Fitting a nanobody to an MmcQ/YjbR family protein

A binder at this site has to cover hydrophobic side chains on neighboring helices while living with the serines, acids and bases around them. Burying nonpolar surface pays, but any polar group buried along with it gives up water and needs a new partner. The target is a bacterial MmcQ/YjbR family DNA-binding protein, and the binder is a nanobody. Nothing here has been made or assayed; all structures and binding effects are predictions.

Target sequence: MADTSQRERITQYIQDTYGTQAEYLWADSPGNAIFRHSASKKWYAALMCVLPEKLGLTGEEALDVMDIKCSTIMIGSLLSTKGFLPAYHMNKNHWISIVLDNSVSDDQIIPLLELSYDCVAPKRRKKSSQPVKA

Starting nanobody: QVQLQESGGGLEQPGGSLRLSCATSGVLSRFQLIGWYRQAPGKQRELVATFILPDIPFYADFVEGRFTISRDNAKNTVYLQMNGLRPEDTAVYYCHALAYYRSSRRFEEYWGQGTQVTVSS

Predicted structure:
């Protein structure tokens, strides 16, 4: 309990705050999980274990990485800061990767995660000004 | 509509200090991002430092601990304390804010007019 990883803490935060359970969709990648909004069924976060070379990094130990949805404007701002990378596996125009090695603190991650969750929530009673289609 | 007004730019010697201010017409906690970008002649505008929701600071790697972003909520003002200035810090510094409007699900971006910082070689 006292020695929990950042991945474990963020996973617990998601479960406690949004009530969503991790979905493990790939038998050959059992550590890879996604989180979807229960109402819209859209993904707002993915947790993966990725070799540094696949991220353009040096090193041999696999890294915990979280992908979240992020606006194009915020992506441009965040990519110049430590711990943020172009999205692994997801659409780089709408997702960003966060390395979960504590270089980005939990307090920094949580607001970004909340925005990702809000972005995939069902539309309000009035129509959105933008179409929502994958 | 949000208005951003920068001040505090000027000429400094290498190793010197300047403090930039950005007064906003809106409450600071309203913004998803509020902070500073810079643009040197012939270069693209780049992030310097920003607060993310509502007061978590992020700094570009080149800052290397030399700059500090801060804020005064009562005055709706964000500051950039610039220490250890170098000639390569010469640029126009822009206040930048990003607001999210939940009803329309749109981000709106706001920019100040810019303030010149010049560091002599």
């Amino acid at each position: 309990m006292a020695d929990t990883s950042q991945r474990e803490r963020i996973t617990q935060y998601i479960q406690d705050t949004y009530g969503t359970q991790a979905e493990y969709l790939w038998a050959d990648s059992p550590g890879n999980a996604i989180f979807r909004h229960s109402a819209s069924k859209k993904w707002y976060a993915a947790l993966m274990c990725v070799l540094p070379e696949k991220l353009g990094l040096t090193g041999e130990e696999a890294l915990d990485v979280m992908d979240i949805k992020c606006s194009t404007i915020m992506i441009g701002s965040l990519l110049s800061t430590k711990g943020f990378l172009p999205a692994y596996h997801m659409n780089k125009n709408h997702w960003i990767s966060i390395v979960l090695d504590n270089s980005v603190s939990d307090d920094q991650i949580i607001p970004l995660l909340e925005l990702s969750y809000d972005c995939v929530a069902p539309k309000r009673r009035k129509k959105s000004s933008q179409p929502v289609k994958a | 509509q949000v208005q951003l007004q920068e001040s505090g730019g000027g000429l400094e010697q290498p190793g010197g200090s300047l403090r930039l201010s950005c007064a906003t017409s809106g409450v600071l906690s309203r913004f998803q991002l509020i902070g500073w970008y810079r643009q040197a002649p012939g270069k693209q505008r780049e992030l310097v430092a920003t607060f993310i929701l509502p007061d978590i600071p992020f700094y570009a790697d080149f800052v290397e601990g030399r700059f500090t972003i801060s804020r005064d909520n009562a005055k709706n003002t964000v500051y950039l304390q610039m220490n250890g200035l170098r000639p390569e810090d010469t640029a126009v510094y822009y206040c930048h804010a990003l607001a999210y409007y939940r009803s329309s699900r749109r981000f709106e971006e706001y920019w100040g007019q810019g303030t010149q910082v010049t560091v002599s070689s």

Numbering is sequential along each chain and follows no antibody scheme. Every mutation is in the nanobody, and each variant is compared with the parent sequence, the best design so far.

The first variant combines Leu98 to Arg with Arg106 to Leu in CDR3. Leu98 rests against the target's Ile73 and Met74, while Arg106 has no lasting partner. When the pair is introduced, predicted binding declines. The variant cannot be placed reliably. A charge forced onto two hydrophobic side chains is the likelier culprit, though neither mutation is tried alone.

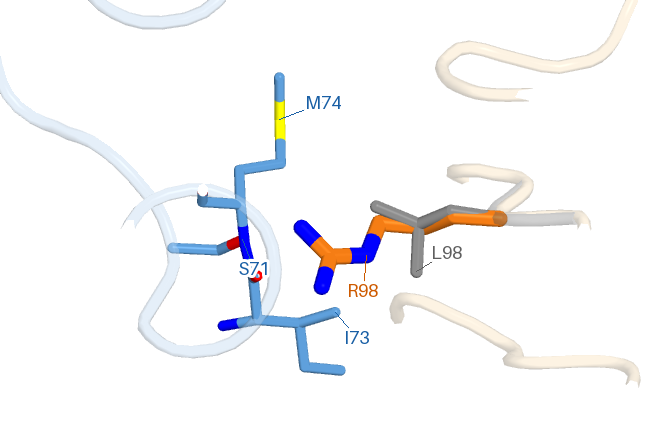
Leu98 to Arg, overlaid on the parent complex near target Ser71, Ile73 and Met74, with the old side chain gray, the new one orange and target residues blue. Each close-up shows one of several predicted models, with close polar atoms joined by dashes; only those that persist from model to model count as bonds in the text.

Next come Tyr100 to Asn and Arg105 to Lys, also in CDR3. Tyr100 lies on the target's Leu115; Arg105 contacts its Lys123 and hydrogen-bonds to the backbone of Ala121 and Pro122. In this variant, predicted recognition is poorer, with no dependable binding mode. Losing the ring or the guanidinium group could be responsible.

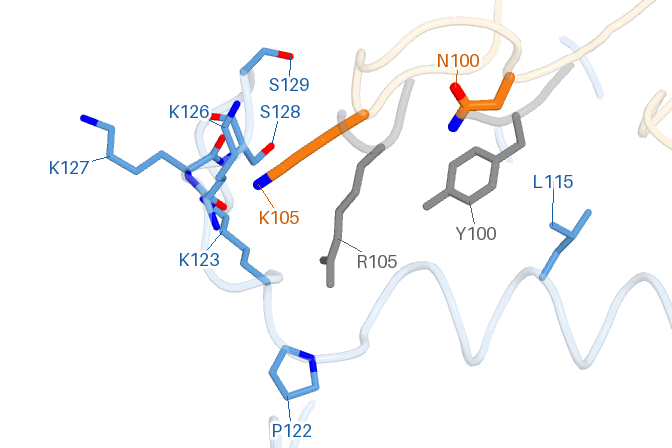
Tyr100 to Asn and Arg105 to Lys, overlaid on the parent complex near target Leu115, Pro122 and Lys123.

Arg105 to Gly removes that same side chain altogether. Against the parent, the variant is predicted to bind more weakly, and its position is uncertain. The arginine's hydrogen bonds may help anchor this particular parent.

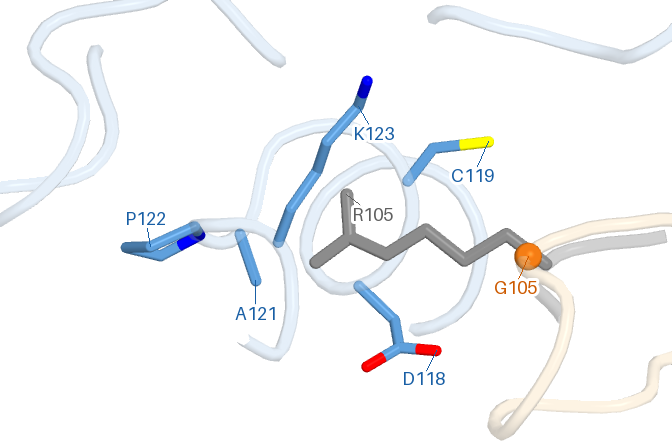
Arg105 to Gly beside target Ala121, Pro122 and Lys123.

Leu33 to Gln in CDR1 is paired with Ile52 to Val in CDR2, residues that touch the target's Met74 and Leu112, respectively. When both are introduced, predicted binding improves, and this becomes the parent. Gln33 only brushes target Met74 and Ser77, and Val52 grazes Met74 and Leu112. The binder's Gln32 also leaves target Leu115, and its Phe107 leaves Met74. These lighter contacts do not explain the gain, and neither mutation can claim it alone.

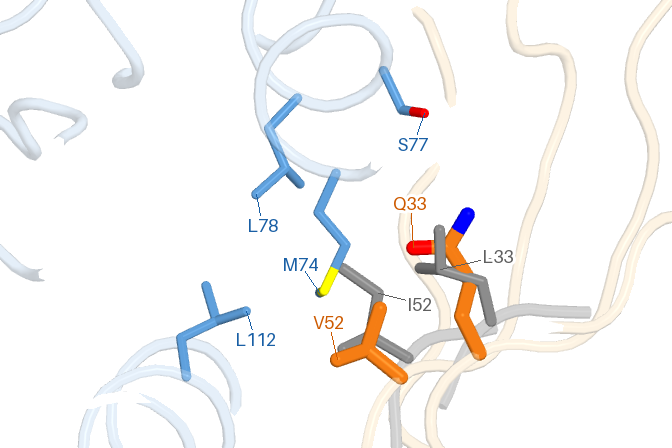
Leu33 to Gln and Ile52 to Val near target Met74, Ser77, Leu78 and Leu112.

Pro57 to Ala in CDR2 comes with Ser104 to His in CDR3. The backbone of Pro57 hydrogen-bonds to the target's Gln108; Ser104 has no stable contact. Predicted recognition is intact, and the parent stays. Ala57 just reaches target Gln108, His104 finds no partner, and the binder's Gln32 regains target Leu115. The hydrogen bond seems dispensable.

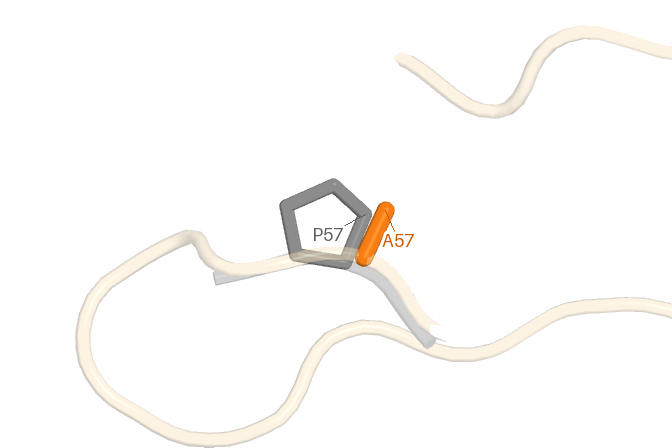
The site of Pro57 to Ala, with no target residue near enough to draw.

Pro57 to Thr replaces the same proline, this time alone. Against the parent, the variant is predicted to bind far more tightly, and it is carried forward. Thr57 itself makes no lasting contact, but its neighbors shift. The binder's Val52 settles against target Met74 and Ser77, and its Pro54 against Leu112, while its Ile56 and Phe58 release target Gln108 and Leu78, respectively. Threonine probably reseats CDR2 on the hydrophobic patch. Since the alanine variant showed no gain, simply removing proline may not suffice.

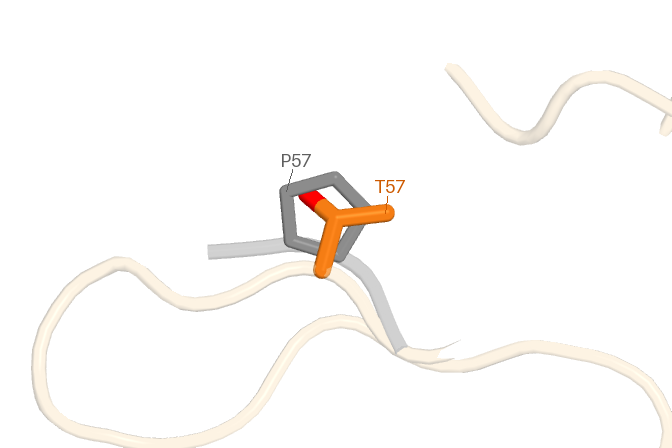
Pro57 to Thr, with the old binder overlaid on the new pose and no target residue near enough to draw.

Leu53 to Asp changes a CDR2 residue nestled among the target's Met74, Pro111 and Leu112. When it is introduced, predicted binding declines sharply, and no trustworthy complex emerges. A carboxylate here would presumably shed its water with nothing to compensate.

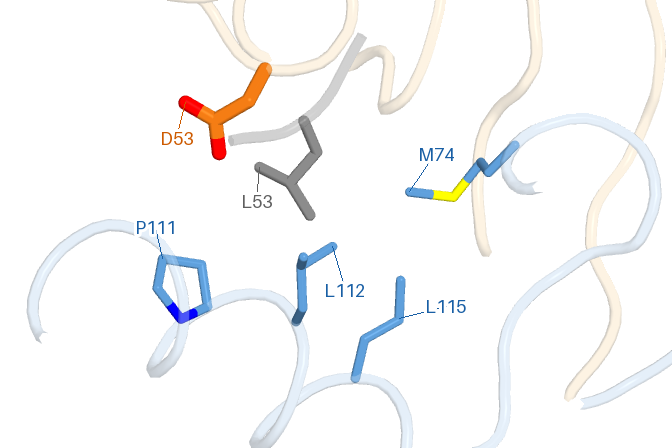
Leu53 to Asp, overlaid on the parent complex near target Met74, Pro111, Leu112 and Leu115.

Tyr100 to Phe deletes a hydroxyl. The tyrosine now lies against the target's Leu115, Asp118 and Cys119 and hydrogen-bonds to the Asp118 backbone. Predicted recognition is better, making this the new parent. Phe100 keeps the same neighbors without the hydrogen bond, and the binder's Arg105 slips off target Pro122. The ring seems to be what matters; the hydroxyl may have cost more to desolvate than it returned.

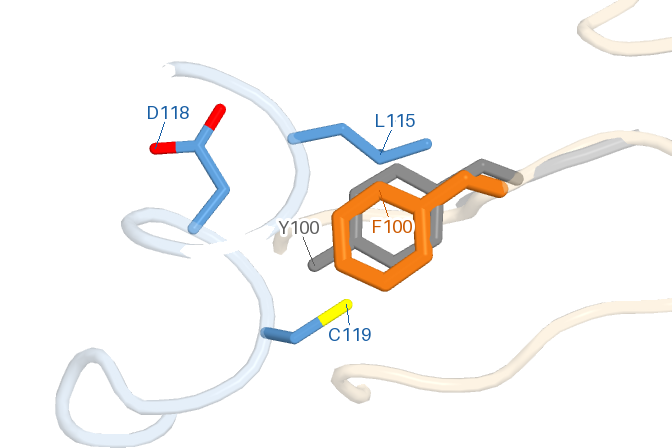
Tyr100 to Phe against target Leu115, Asp118 and Cys119.

Phe58 to Val in CDR2 is combined with Ser104 to Thr. Phe58 touches the target's Ser77 and Ser80, and Ser104 skims its Lys123. Variant and parent are predicted to bind about equally, so the parent stands. Val58 keeps only target Ser77, and Thr104 behaves like the serine. The binder's Ile56 regains target Gln108 while its Val52 loses Met74 and Ser77, changes that may offset each other.

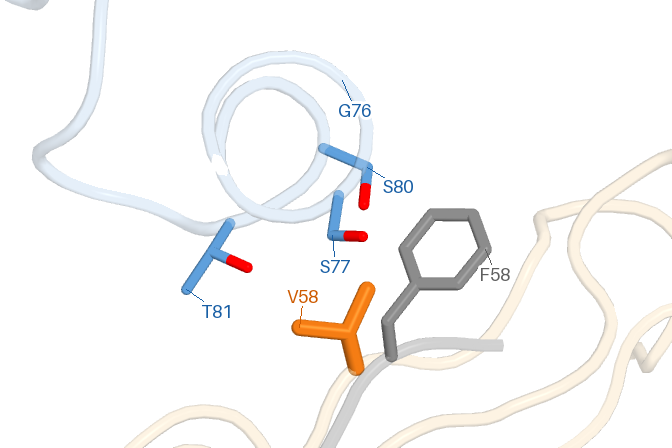
Phe58 to Val near target Gly76, Ser77, Ser80 and Thr81.

Ser103 to Arg alters a CDR3 residue whose backbone hydrogen-bonds to that of the target's Arg124. When it is introduced, predicted binding holds steady, and it is not kept. Arg103 preserves the bond, adds one to the backbone of target Arg125, and leans on Arg124 and Lys126. Bringing positive charge to such a basic stretch may cancel the benefit.

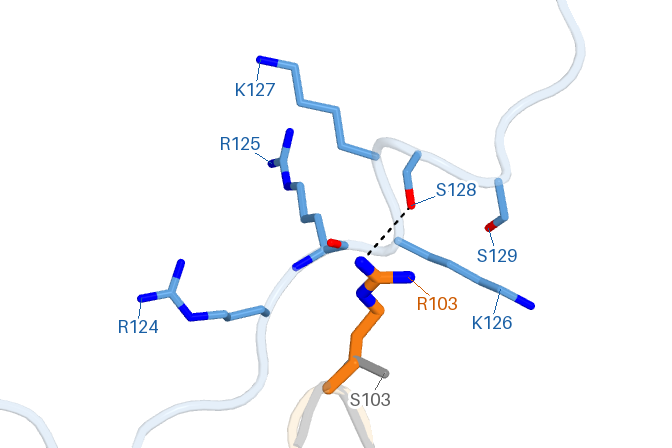
Ser103 to Arg alongside target Arg124, Arg125 and Lys126.

Phe100 to Gln exchanges the ring on target Leu115, Asp118 and Cys119 for an amide. Predicted recognition is much poorer, and the nanobody has no well-defined placement. Together with the earlier asparagine variant, this suggests that the patch needs a broad nonpolar face.

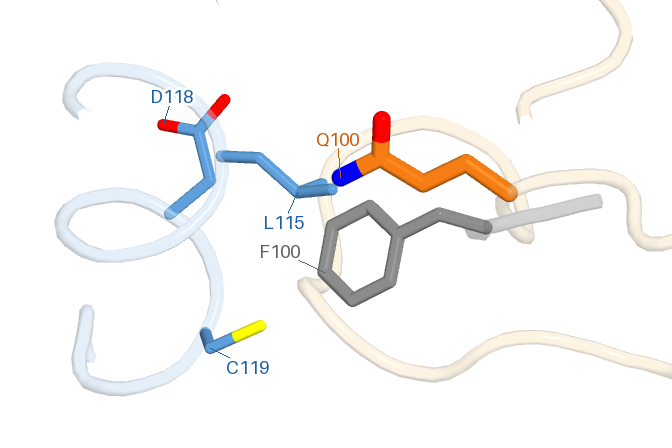
Phe100 to Gln, overlaid on the parent complex near target Leu115, Asp118 and Cys119.

Phe58 to Val now appears alone, replacing the ring beside target Ser77 and Ser80. It is predicted to bind about as well as the parent, which stays. The earlier shifts in the binder's Val52 and Ile56 recur, tying them to this mutation. An aromatic ring seems optional on this polar rim.

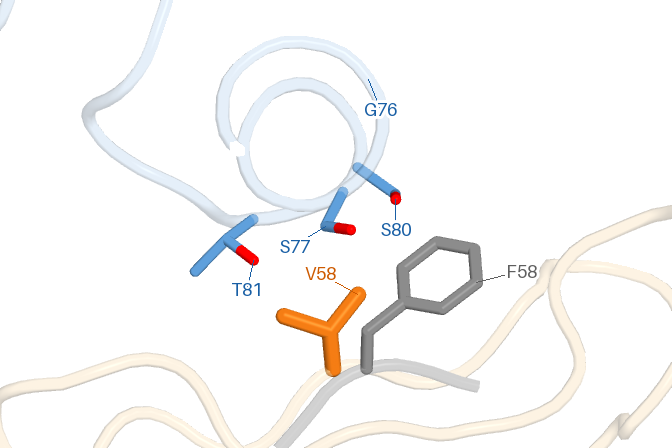
Phe58 to Val beside target Ser77 and Ser80.

Ser104 to Thr is then paired with Arg105 to Gly. Both old residues reach the target's Lys123, the serine only lightly; Arg105 also hydrogen-bonds to the backbone of target Ala121 and sits near the like charge of its Lys42. When both are introduced, predicted binding holds steady, leaving the parent in place. Thr104 grazes target Lys123, Gly105 has no lasting contact, and the binder's Phe107 picks up target Met74. Relief of repulsion may balance the lost contacts.

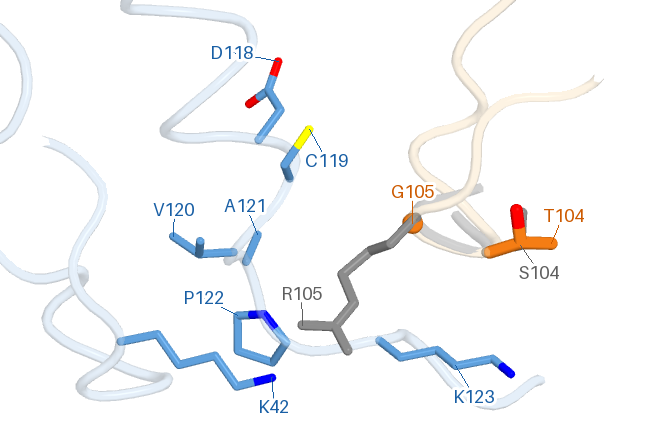
Ser104 to Thr and Arg105 to Gly near target Lys42, Ala121 and Lys123.

Ser104 to Thr by itself adds a methyl group at the fringe of target Lys123. Predicted recognition is intact, and the parent is retained. The contact stays glancing, so the methyl probably has little to bury.

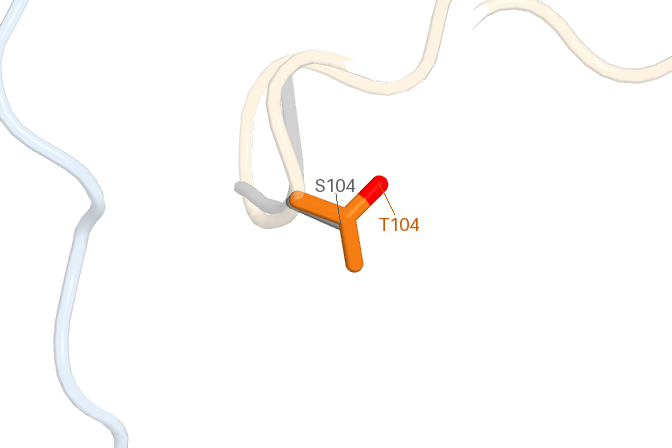
The site of Ser104 to Thr, with no target residue near enough to draw.

Leu28 to Ile changes a CDR1 residue with no stable partner, and comes with Arg105 to Gly beside target Lys42, Ala121 and Lys123. The variant is predicted to bind much like the parent and is set aside. Ile28 stays unengaged and Gly105 only skims target Lys123, so neither position seems essential here.

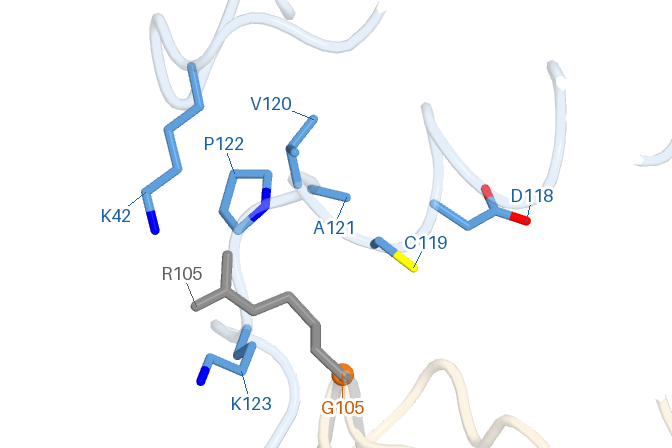
Arg105 to Gly near target Lys42, Val120, Ala121 and Lys123.

Glu108 to Ile removes a charge from a CDR3 position with no persistent target contact. When it is introduced, predicted binding holds steady, and the parent stays. Ile108 finds no partner either, which likely explains the indifference.

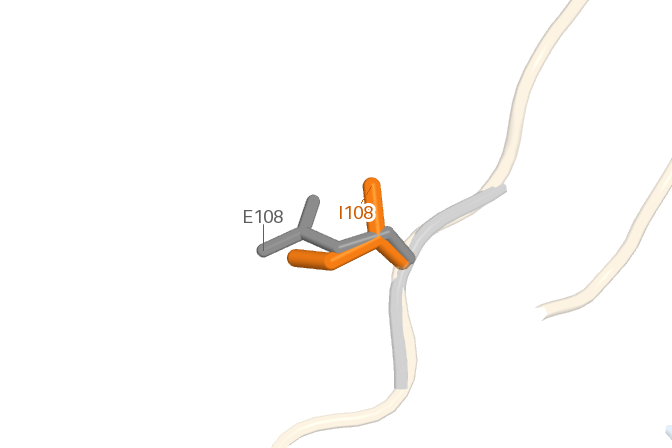
The site of Glu108 to Ile, with no target residue near enough to draw.

Val52 to Tyr and Pro54 to Glu both fall in CDR2. Val52 fits against the target's Met74, Ser77 and Leu78, and Pro54 against its Gln108, Pro111 and Leu112. Predicted recognition is far poorer, with no credible docking. The tyrosine may be too bulky, the glutamate may bury a charge, or both.

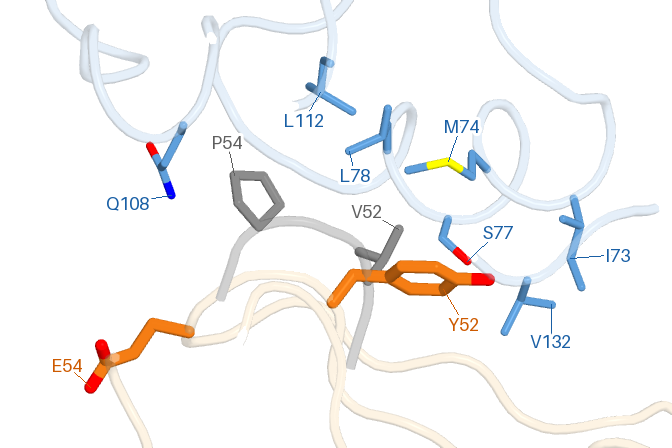
Val52 to Tyr and Pro54 to Glu, overlaid on the parent complex near target Met74, Ser77, Leu78, Gln108 and Leu112.

Arg105 to Gly returns alone, removing the side chain near target Lys42, Ala121 and Lys123. Variant and parent are predicted to bind about the same, and the parent stands. Gly105 has no lasting contact, and the binder's Phe107 gains target Met74. The same mutation hurt the starting design, so the improved interface perhaps no longer depends on this anchor.

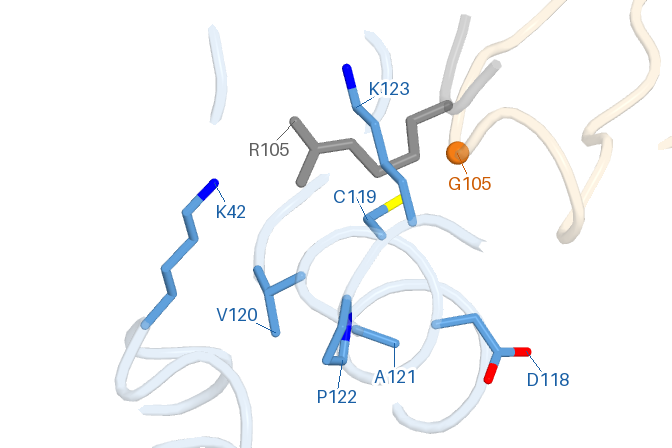
Arg105 to Gly beside target Lys42, Ala121, Pro122 and Lys123.

The best design carries Leu33 to Gln, Ile52 to Val, Pro57 to Thr and Tyr100 to Phe. It is predicted to bind far better than the start, with a confidently modelled interface.

Final nanobody: QVQLQESGGGLEQPGGSLRLSCATSGVLSRFQQIGWYRQAPGKQRELVATFVLPDITFYADFVEGRFTISRDNAKNTVYLQMNGLRPEDTAVYYCHALAFYRSSRRFEEYWGQGTQVTVSS

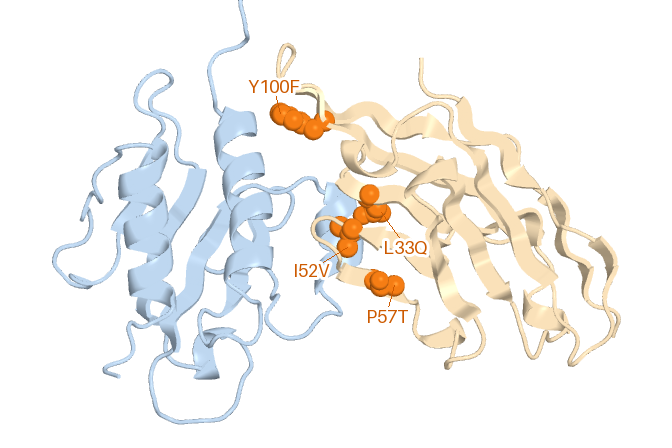
The final complex, with the target pale blue, the nanobody pale orange and the mutated side chains as orange spheres.

For this target, the predictions favor nonpolar cover of the helices. The clearest needs are a hydrophobic residue at binder position 53, against target Met74, Pro111 and Leu112, and an aromatic ring at position 100, preferably Phe, against target Leu115, Asp118 and Cys119. Compact Val52 and Pro54, and Leu98 on target Ile73 and Met74, also look worth keeping, though that evidence comes from paired mutations. Thr57 is favored, apparently for shaping CDR2.

Around this core, the binder's Gln33 hydrogen-bonds to target Ser77 and its Arg102 forms a salt bridge with target Asp118, though neither is tested in isolation. Binder positions 28, 58, 103, 104 and 108 tolerate the substitutions tried, as does 105 in the improved design. The predictions argue against charges or amides in place of the core residues at binder positions 53 and 100 and, less firmly, against charge at 54 or 98 and bulk at 52.